Binder design review: RES domain-containing protein from Chitinimonas

Target sequence (possibly one domain of the protein): MQAWRICDARYANDLSGSGAAIYGGRWNPIGTPAVYAALNPATAALETFAHLGNHDKQLRVLVTLALPDNPRLYTETSAADLPAGWDSLPAGPASMGHGDRFLQSGMHLGLVLPSILVPEARNIVLNPRHPAFAQITFVQTRPFTFDARLYGKSRAG

Starting minibinder: SDEEVDEEIERMLEEFLKEIDDEEVKEMIRRRYRIYRRLYKKQGRSSREFKRAMRKGLRYAREELRRRRRRRR

Folding the sequences together gives this model.
């Protein structure tokens, strides 16, 4: 099974989950490592673009990961089963609590979740402290840039 | 409550935040800390459990931030 990350090229090989631990995230509290990935590369791109802000000049890579195929390593929560407010903007306690319980339990390698941008798409939160995390391998890392047409916002001038 | 606030943990948080330059990022981290503290309370967990989890987590986060900064080439 494959997963995709778009990240700063400086951290292309870093699967420690330290970025999530430093800043927190939708599904993890500050101090808890987690690795965020998409189960579709177009979803990874869309979510990255939605969060660009002032960092559109970052050197980015698209990382492809191979995940172990054993289905017992994964648990999935559908949008219907997630607590109300999981998709709030900004992220709130409903999603953080759900992800933290997954990460602290240590029972599974990955938690499969709907994308807030495209609910039909799936993301995965990987637990770097799960024993099966060592089975994750890098398939490919390549430079990634957004197509220039994506930046076609109205501007003065 | 006031008794559930750990002055030690909040001092550790502020010391960690001094190593972050962007004020908007600092405020985001403070908000996420407050969300997590509230989450512990709603789950019926003790403030001692929260303090232990946050102390360990902040130590890890600070070490990782410093490790990333040492890679400045």
């Amino acid at each position: 099974m494959q997963a995709w990350r778009i990240c700063d090229a400086r951290y292309a090989n870093d699967l420690s989950g330290s970025g999530a631990a430093i800043y927190g995230g939708r599904w993890n509290p500050i101090g808890t490592p987690a690795v965020y990935a998409a189960l579709n590369p177009a979803t990874a791109a869309l979510e990255t673009f939605a969060h660009l802000g002032n960092h559109d000049k970052q050197l980015r890579v698209l990382v492809t990961l191979a995940l172990p195929d054993n289905p017992r390593l994964y648990t999935e929560t559908s949008a219907a089963d997630l607590p109300a407010g999981w998709d709030s903007l900004p992220a709130g306690p409903a999603s953080m609590g759900h992800g933290d319980r997954f990460l602290q339990s240590g029972m599974h390698l990955g938690l499969v979740l709907p994308s807030i941008l495209v609910p039909e798409a799936r993301n995965i939160v990987l637990n770097p402290r799960h024993p099966a995390f060592a089975q994750i391998t890098f398939v490919q890392t390549r430079p990634f840039t957004f197509d220039a047409r994506l930046y076609g916002k109205s501007r003065a001038g | 409550s006031d008794e559930e606030v750990d002055e030690e943990i909040e001092r550790m948080l502020e010391e960690f935040l001094k190593e972050i330059d962007d004020e908007e990022v600092k405020e985001m981290i403070r908000r996420r800390y407050r969300i997590y503290r509230r989450l512990y309370k709603k789950q019926g967990r003790s403030s001692r459990e929260f303090k232990r989890a946050m102390r360990k987590g902040l130590r890890y986060a600070r070490e990782e931030l410093r490790r990333r900064r040492r890679r400045r080439r």

All structures and binding changes described here were computational predictions, not experimental observations.

Trial 1. With V25Y + I29F, predicted binding went down sharply. On the binder's second helix, Val25 and Ile29 had both rested against target Tyr23, with Ile29 also reaching target Ile30. Tyr25 added a hydrogen bond to Tyr23, but Phe29 lost Ile30, and the binder shifted, trading contacts elsewhere. Two aromatic rings may have been too bulky here.

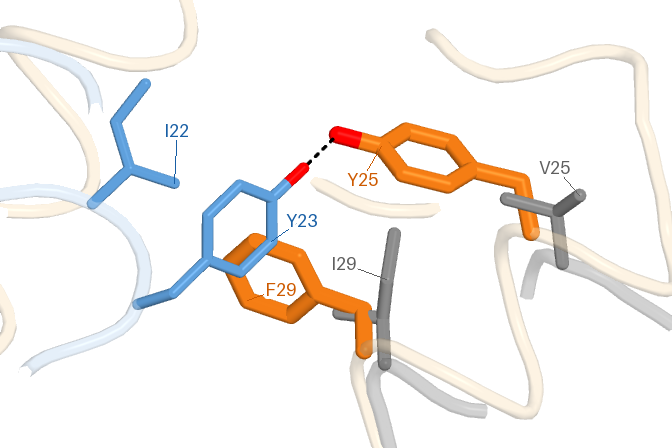
V25Y + I29F near target Ile22 and Tyr23, with the old binder laid onto the new pose, old side chains gray, new ones orange and target residues blue. These views use one predicted model apiece and draw its polar contacts as dashes; the text follows the consensus of the predictions, so the two can differ.

Trial 2. The predicted effect of F16V + L58S, judged against the incumbent, was a large reduction. Binder Phe16, on the first helix, had touched target Ile22, while Leu58, on the third, had only grazed target Ile30. The variant could not be placed reliably. Shrinking both hydrophobic side chains may have weakened the binder's own core as well as its interface.

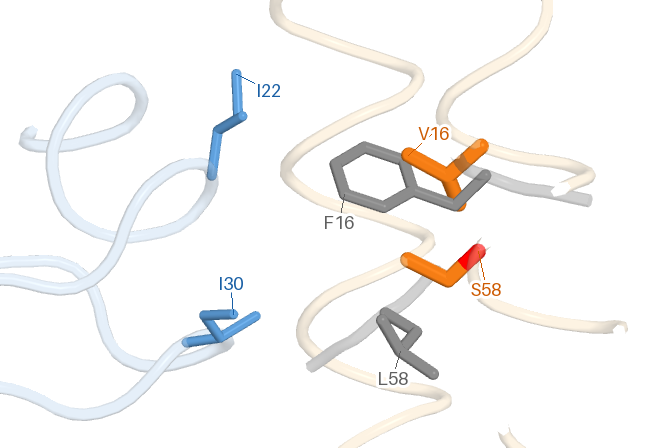
F16V + L58S beside target Ile22 and Ile30.

Trial 3. The takeaway for R32I + R68L was that modelled binding deteriorated severely. Binder Arg32 had hydrogen-bonded to the backbone of target Tyr23 and Gly24. Binder Arg68 had lain against target Tyr11, formed a salt bridge with Asp14 and hydrogen-bonded to Ser18. Neither hydrocarbon replacement could supply those polar bonds, and no trustworthy placement emerged.

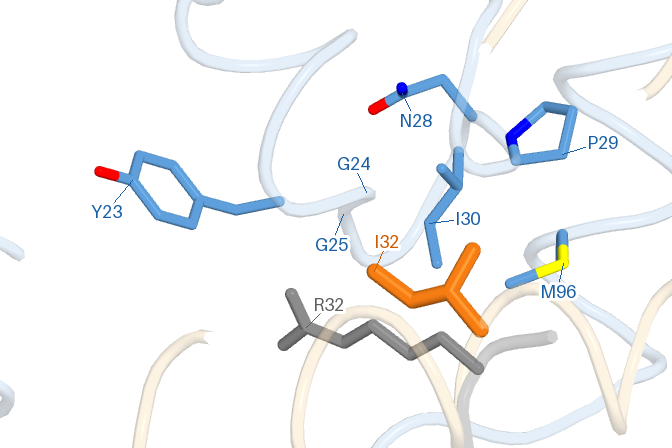
R32I near target Tyr23, Gly24, Ile30 and Met96, with the variant laid onto the earlier design's pose.

Trial 4. Taking on E64L + R68E was expected to impair the binder's engagement. Leu64 kept the contacts that Glu64 had made with target Ser18 and Ile22. Glu68 hydrogen-bonded to target Tyr11 but gave up the bonds to Asp14 and Ser18. Reversing the charge near an aspartate was the likelier cause, although the mutations were not separated.

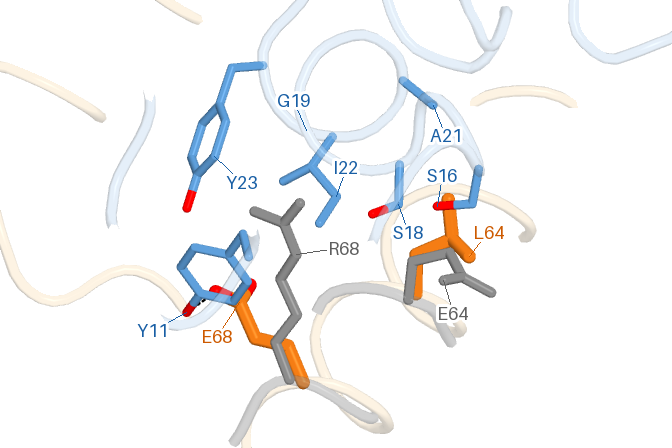
E64L + R68E near target Tyr11, Ser18 and Ile22.

Trial 5. With R38Q + L39H, computed binding fell steeply. On the second helix, Gln38 lost the faint contact that Arg38 had made with target Pro93, while His39 met target Gly97 just as Leu39 had. Such small contact changes did not explain the drop, though a polar ring may have suited this spot less well than leucine.

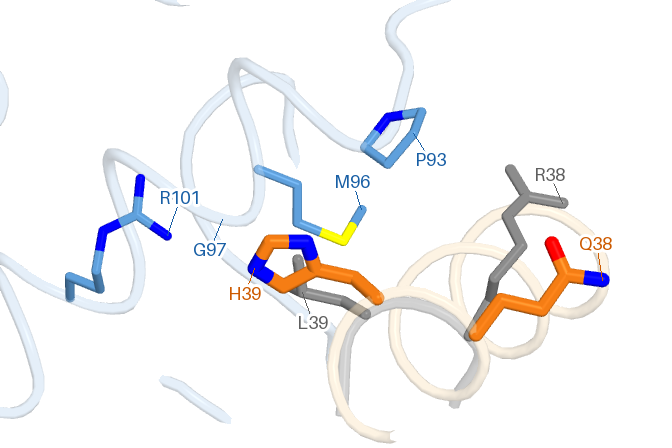
R38Q + L39H near target Pro93, Met96 and Gly97.

Trial 6. L39F + E64P brought a large reduction in predicted binding. Binder Phe39 sat against target Pro90, Ala91 and Gly92 instead of Gly97, and Pro64 had no lasting contact where Glu64 had met target Ser18 and Ile22. The binder moved, taking its Val25 and Met28 off target Tyr23. Proline lacks the backbone hydrogen that a helix needs, so it may have distorted the third helix.

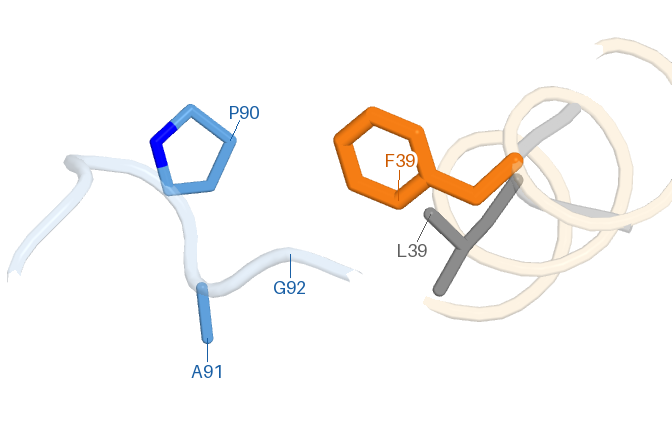
L39F near target Pro90, Ala91 and Gly92, with the old binder laid onto the new pose.

Trial 7. For F16L + I35V, the takeaway was that modelled binding held roughly steady. Binder Leu16 only brushed target Ile22 and Ile30, whereas Phe16 had rested on Ile22. Binder Val35 kept the contacts of Ile35 with target Gly92, Pro93 and Met96, suggesting that a slightly smaller branched side chain could cover that patch. The starting design remained the incumbent.

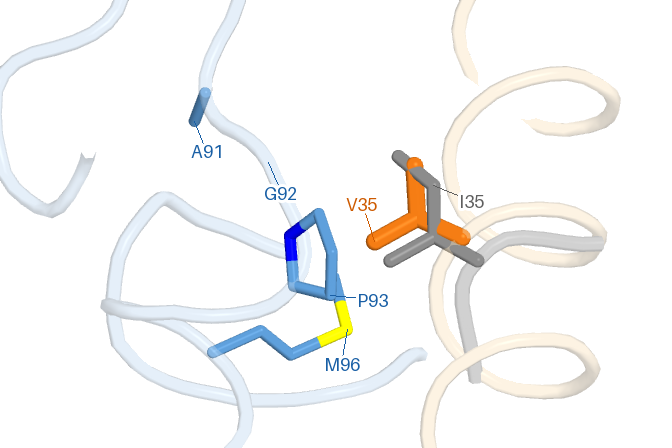
I35V beside target Ala91, Gly92, Pro93 and Met96.

Trial 8. Once the binder took on R32N + E64L, its predicted engagement was enhanced, and this variant became the incumbent. Asn32 stayed against target Gly24 and Ile30, although it lost arginine's backbone hydrogen bonds and its reach to Met96. Leu64 took over from glutamate against target Ser18 and Ile22, and binder Arg38 settled onto target Pro93. Leucine plausibly suited the nonpolar Ile22 better than a carboxylate did, and a compact Asn32 may have eased the fit, but neither could be credited alone. The result also pointed to R68E as the liability in trial 4.

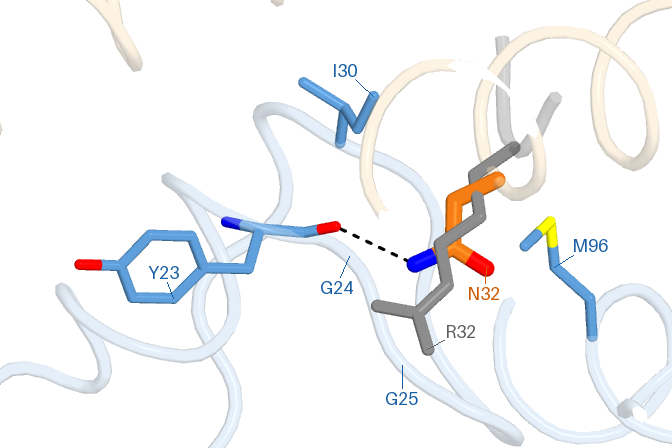
R32N near target Tyr23, Gly24, Ile30 and Met96.

Trial 9. With Q43L + G57L, predicted binding dropped far below the incumbent's. Binder Gln43 had been at the fringe of target Arg101, and binder Gly57 had just skimmed target Ile30 and Gly31. No dependable bound structure was found. A leucine in space previously left open by glycine may have held the third helix off that target loop.

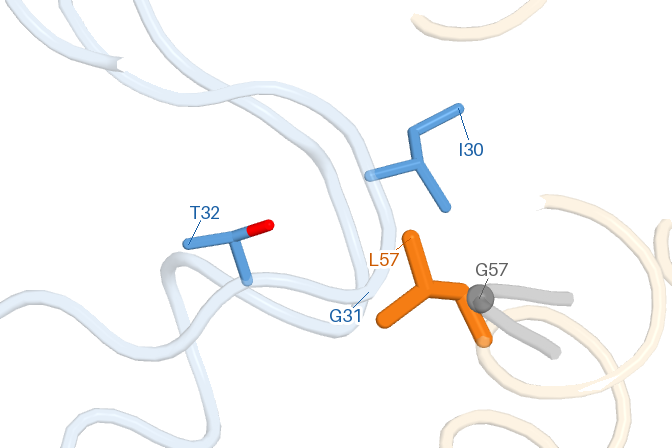
G57L near target Ile30, Gly31 and Thr32, with the variant laid onto the earlier design's pose.

Trial 10. Judged against the incumbent, M28R + R68A reduced computed binding. Binder position 28 had only marginal contact with target Tyr23 before and after. Ala68, however, was too short to keep any of arginine's interactions with target Tyr11, Asp14, Ser18 and Ile22, which probably accounted for the loss.

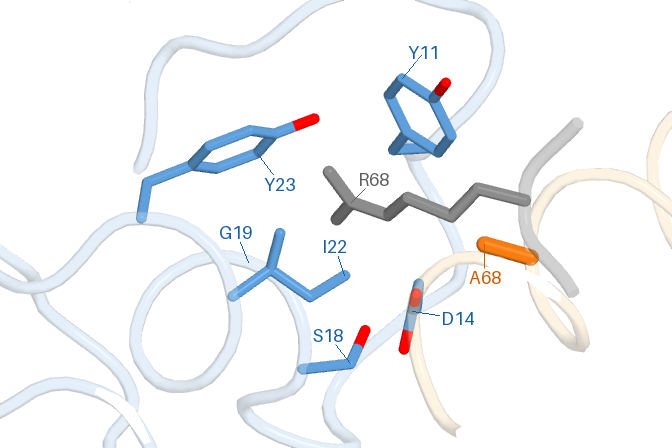
R68A near target Tyr11, Asp14, Ser18 and Ile22.

Trial 11. The takeaway for L64Y + R68K was a severe deterioration in modelled binding. Binder Tyr64 stayed on target Ser18 and Ile22 and added a hydrogen bond to Asp14. Lys68 still touched target Tyr11 but lost the Asp14 salt bridge and the Ser18 hydrogen bond, and more distant contacts with target Ile30, Pro93 and Met96 also lapsed. Positive charge alone seemed unable to replace arginine's branched hydrogen-bonding group, though the bulky tyrosine may have competed for the same space.

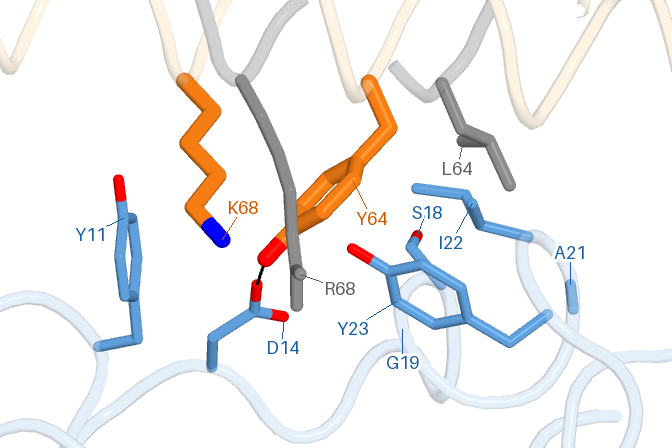
L64Y + R68K near target Tyr11, Asp14, Ser18 and Ile22.

Trial 12. A binder carrying N32D + A61S was expected to engage far less well. Its Asn32 had lain against target Gly24 and Ile30, and its Ala61 had lightly touched target Ala21, Ile22 and Ile30. The variant's position on the target was left uncertain. Adding a charge and a hydroxyl beside this largely nonpolar surface may have made it costly to shed water.

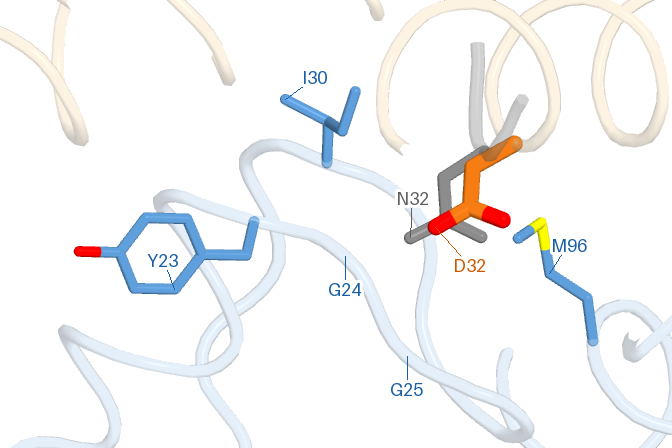
N32D near target Gly24, Ile30 and Met96, with the variant laid onto the earlier design's pose.

Trial 13. With L39F + K42R, predicted binding went down heavily. In the incumbent, Leu39 had spanned target Pro93, Met96 and Gly97, but Phe39 met only Gly97. Binder Arg42 made firmer contact with Pro93 than lysine had, and binder Asn32 gained a hydrogen bond to the backbone of target Gly24. These gains apparently could not offset the rigid ring's poorer fit.

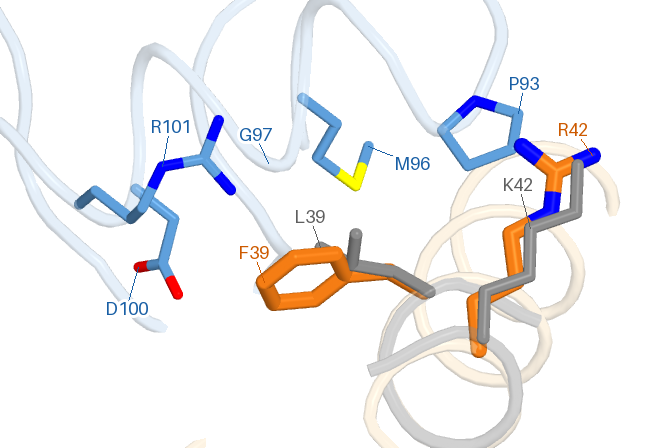
L39F + K42R near target Pro93, Met96 and Gly97.

Trial 14. The effect of E24N + K42R on computed binding was about neutral, and the incumbent stayed. Binder Asn24 lost the slight contact between Glu24 and target Asn54. Binder Arg42 again lay against target Pro93, and the bond from binder Asn32 to target Gly24 reappeared. Since K42R was tolerated here, L39F was the probable cause of the preceding loss.

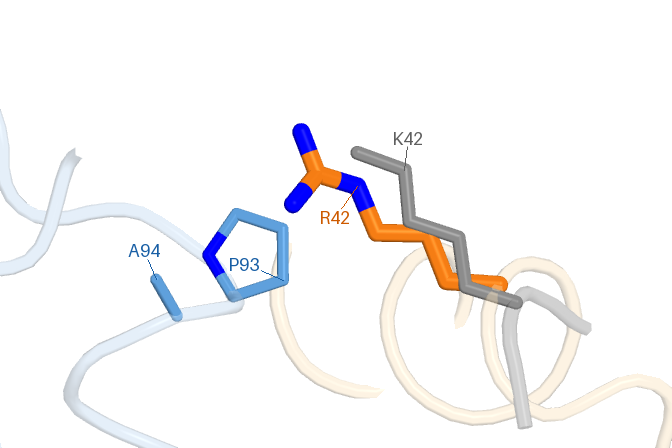
K42R beside target Pro93 and Ala94.

Trial 15. The takeaway for D22E + G57A was that modelled binding improved, making this the new incumbent. Glu22, in a binder loop, remained as marginal to target His55 as Asp22 had been. Binder Ala57 turned glycine's glancing approach into a real contact with target Ile30. Its methyl group probably filled a small gap, and alanine also favors helices more than glycine does, although G57A was not tried alone.

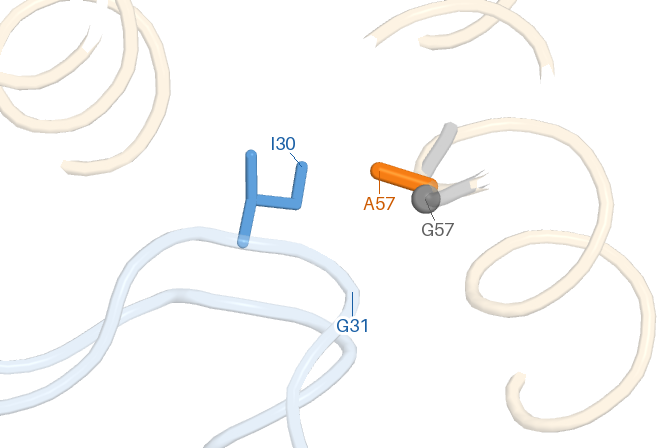
G57A beside target Ile30 and Gly31.

Trial 16. If the binder took on F16Y + L64M, its predicted engagement was roughly preserved, so neither mutation was kept. Tyr16 hydrogen-bonded to the backbone of target Ile22, a residue that Phe16 only grazed in the incumbent, but this brought no evident net gain. Met64 covered target Ser18 and Ile22 as leucine had, consistent with a site that accepted flexible nonpolar side chains.

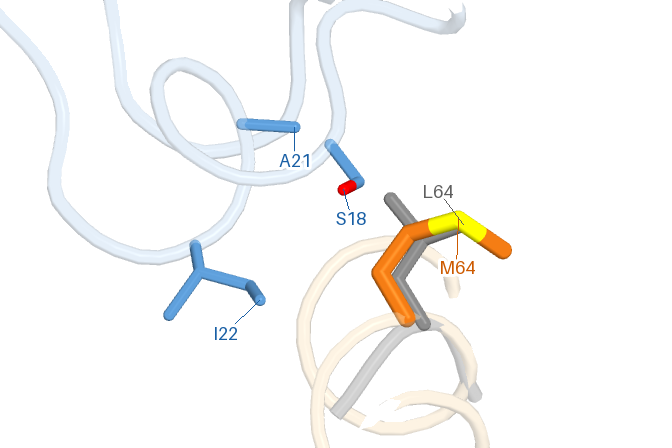
L64M beside target Ser18, Ala21 and Ile22.

Trial 17. With N32R + A57W, computed binding fell a long way. Binder Arg32 recovered its hydrogen bonds to the backbone of target Tyr23 and Gly24. Trp57 reached beyond target Ile30 to Ile22 and Gly31 and hydrogen-bonded to the backbone of Ala21. Yet binder Ile35, Tyr36 and Arg38 lost their respective contacts with target Ala91, Met96 and Pro93. The larger pair may have propped the second helix away from the target.

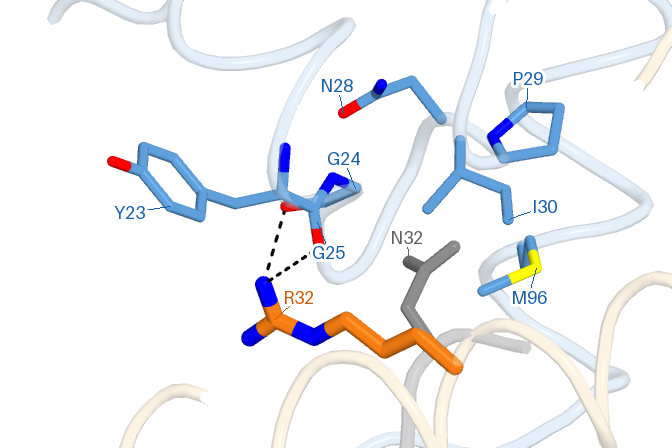
N32R near target Tyr23, Gly24, Ile30 and Met96.

Trial 18. Against the incumbent, F16E + Y60M caused a large reduction in predicted binding. Binder Glu16 lost phenylalanine's light touch on target Ile22, and Met60 kept target Gly31 but not Ala21, both of which Tyr60 had covered. The second helix also lost contacts with target Ala91, Pro93 and Met96. A charge near the binder's core or the missing tyrosine ring could have been responsible.

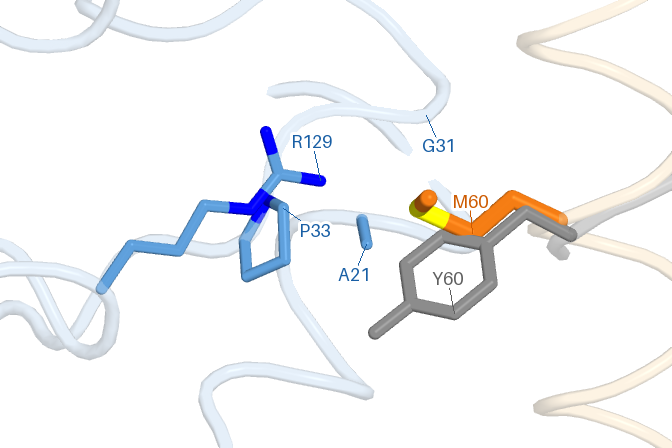
Y60M near target Ala21, Gly31 and Pro33.

The best design came from trial 15 and carried D22E + R32N + G57A + E64L. It was predicted to bind better than the starting design, with a confidently modelled interface.

Final sequence: SDEEVDEEIERMLEEFLKEIDEEEVKEMIRRNYRIYRRLYKKQGRSSREFKRAMRKALRYARELLRRRRRRRR

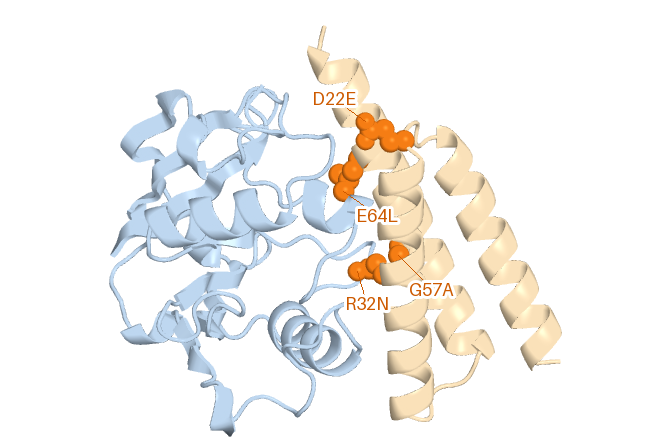
The final complex, with the target pale blue, the binder pale orange and side chains that differ from the start shown as orange spheres.

The predictions favored a close, mostly nonpolar fit from the binder's second and third helices, though paired mutations left individual preferences as inferences. On the second helix, Val25, Met28 and Ile29 covered target Tyr23, and a compact, neutral Asn32 sat against target Gly24. Ile35, Tyr36 and Leu39 covered the target patch around Pro93 and Met96, flanked by Arg38 and Lys42. Valine was tolerated at 35 and arginine at 42, but both ring replacements for Leu39 fared badly.

On the third helix, the predictions favored Met54 and a small Ala57 against target Ile30, Tyr60 over target Ala21 and Gly31, and Ala61 with leucine or methionine at 64 against target Ile22. Every variant that replaced binder Arg68 fared worse. In the final model it retained target Tyr11 and Ser18, though the earlier salt bridge to Asp14 was not evident. Binder Arg72 lay near target Arg10, a possible repulsion that went untested.

The changes to avoid, on these predictions, were paired aromatics at binder positions 25 and 29, large side chains at 57, proline at 64, and added polarity at 32 and 61 together. Binder position 16 did best with a large, uncharged side chain such as phenylalanine, leucine or tyrosine. Extra hydrogen bonds did not rescue designs that lost nonpolar contacts elsewhere.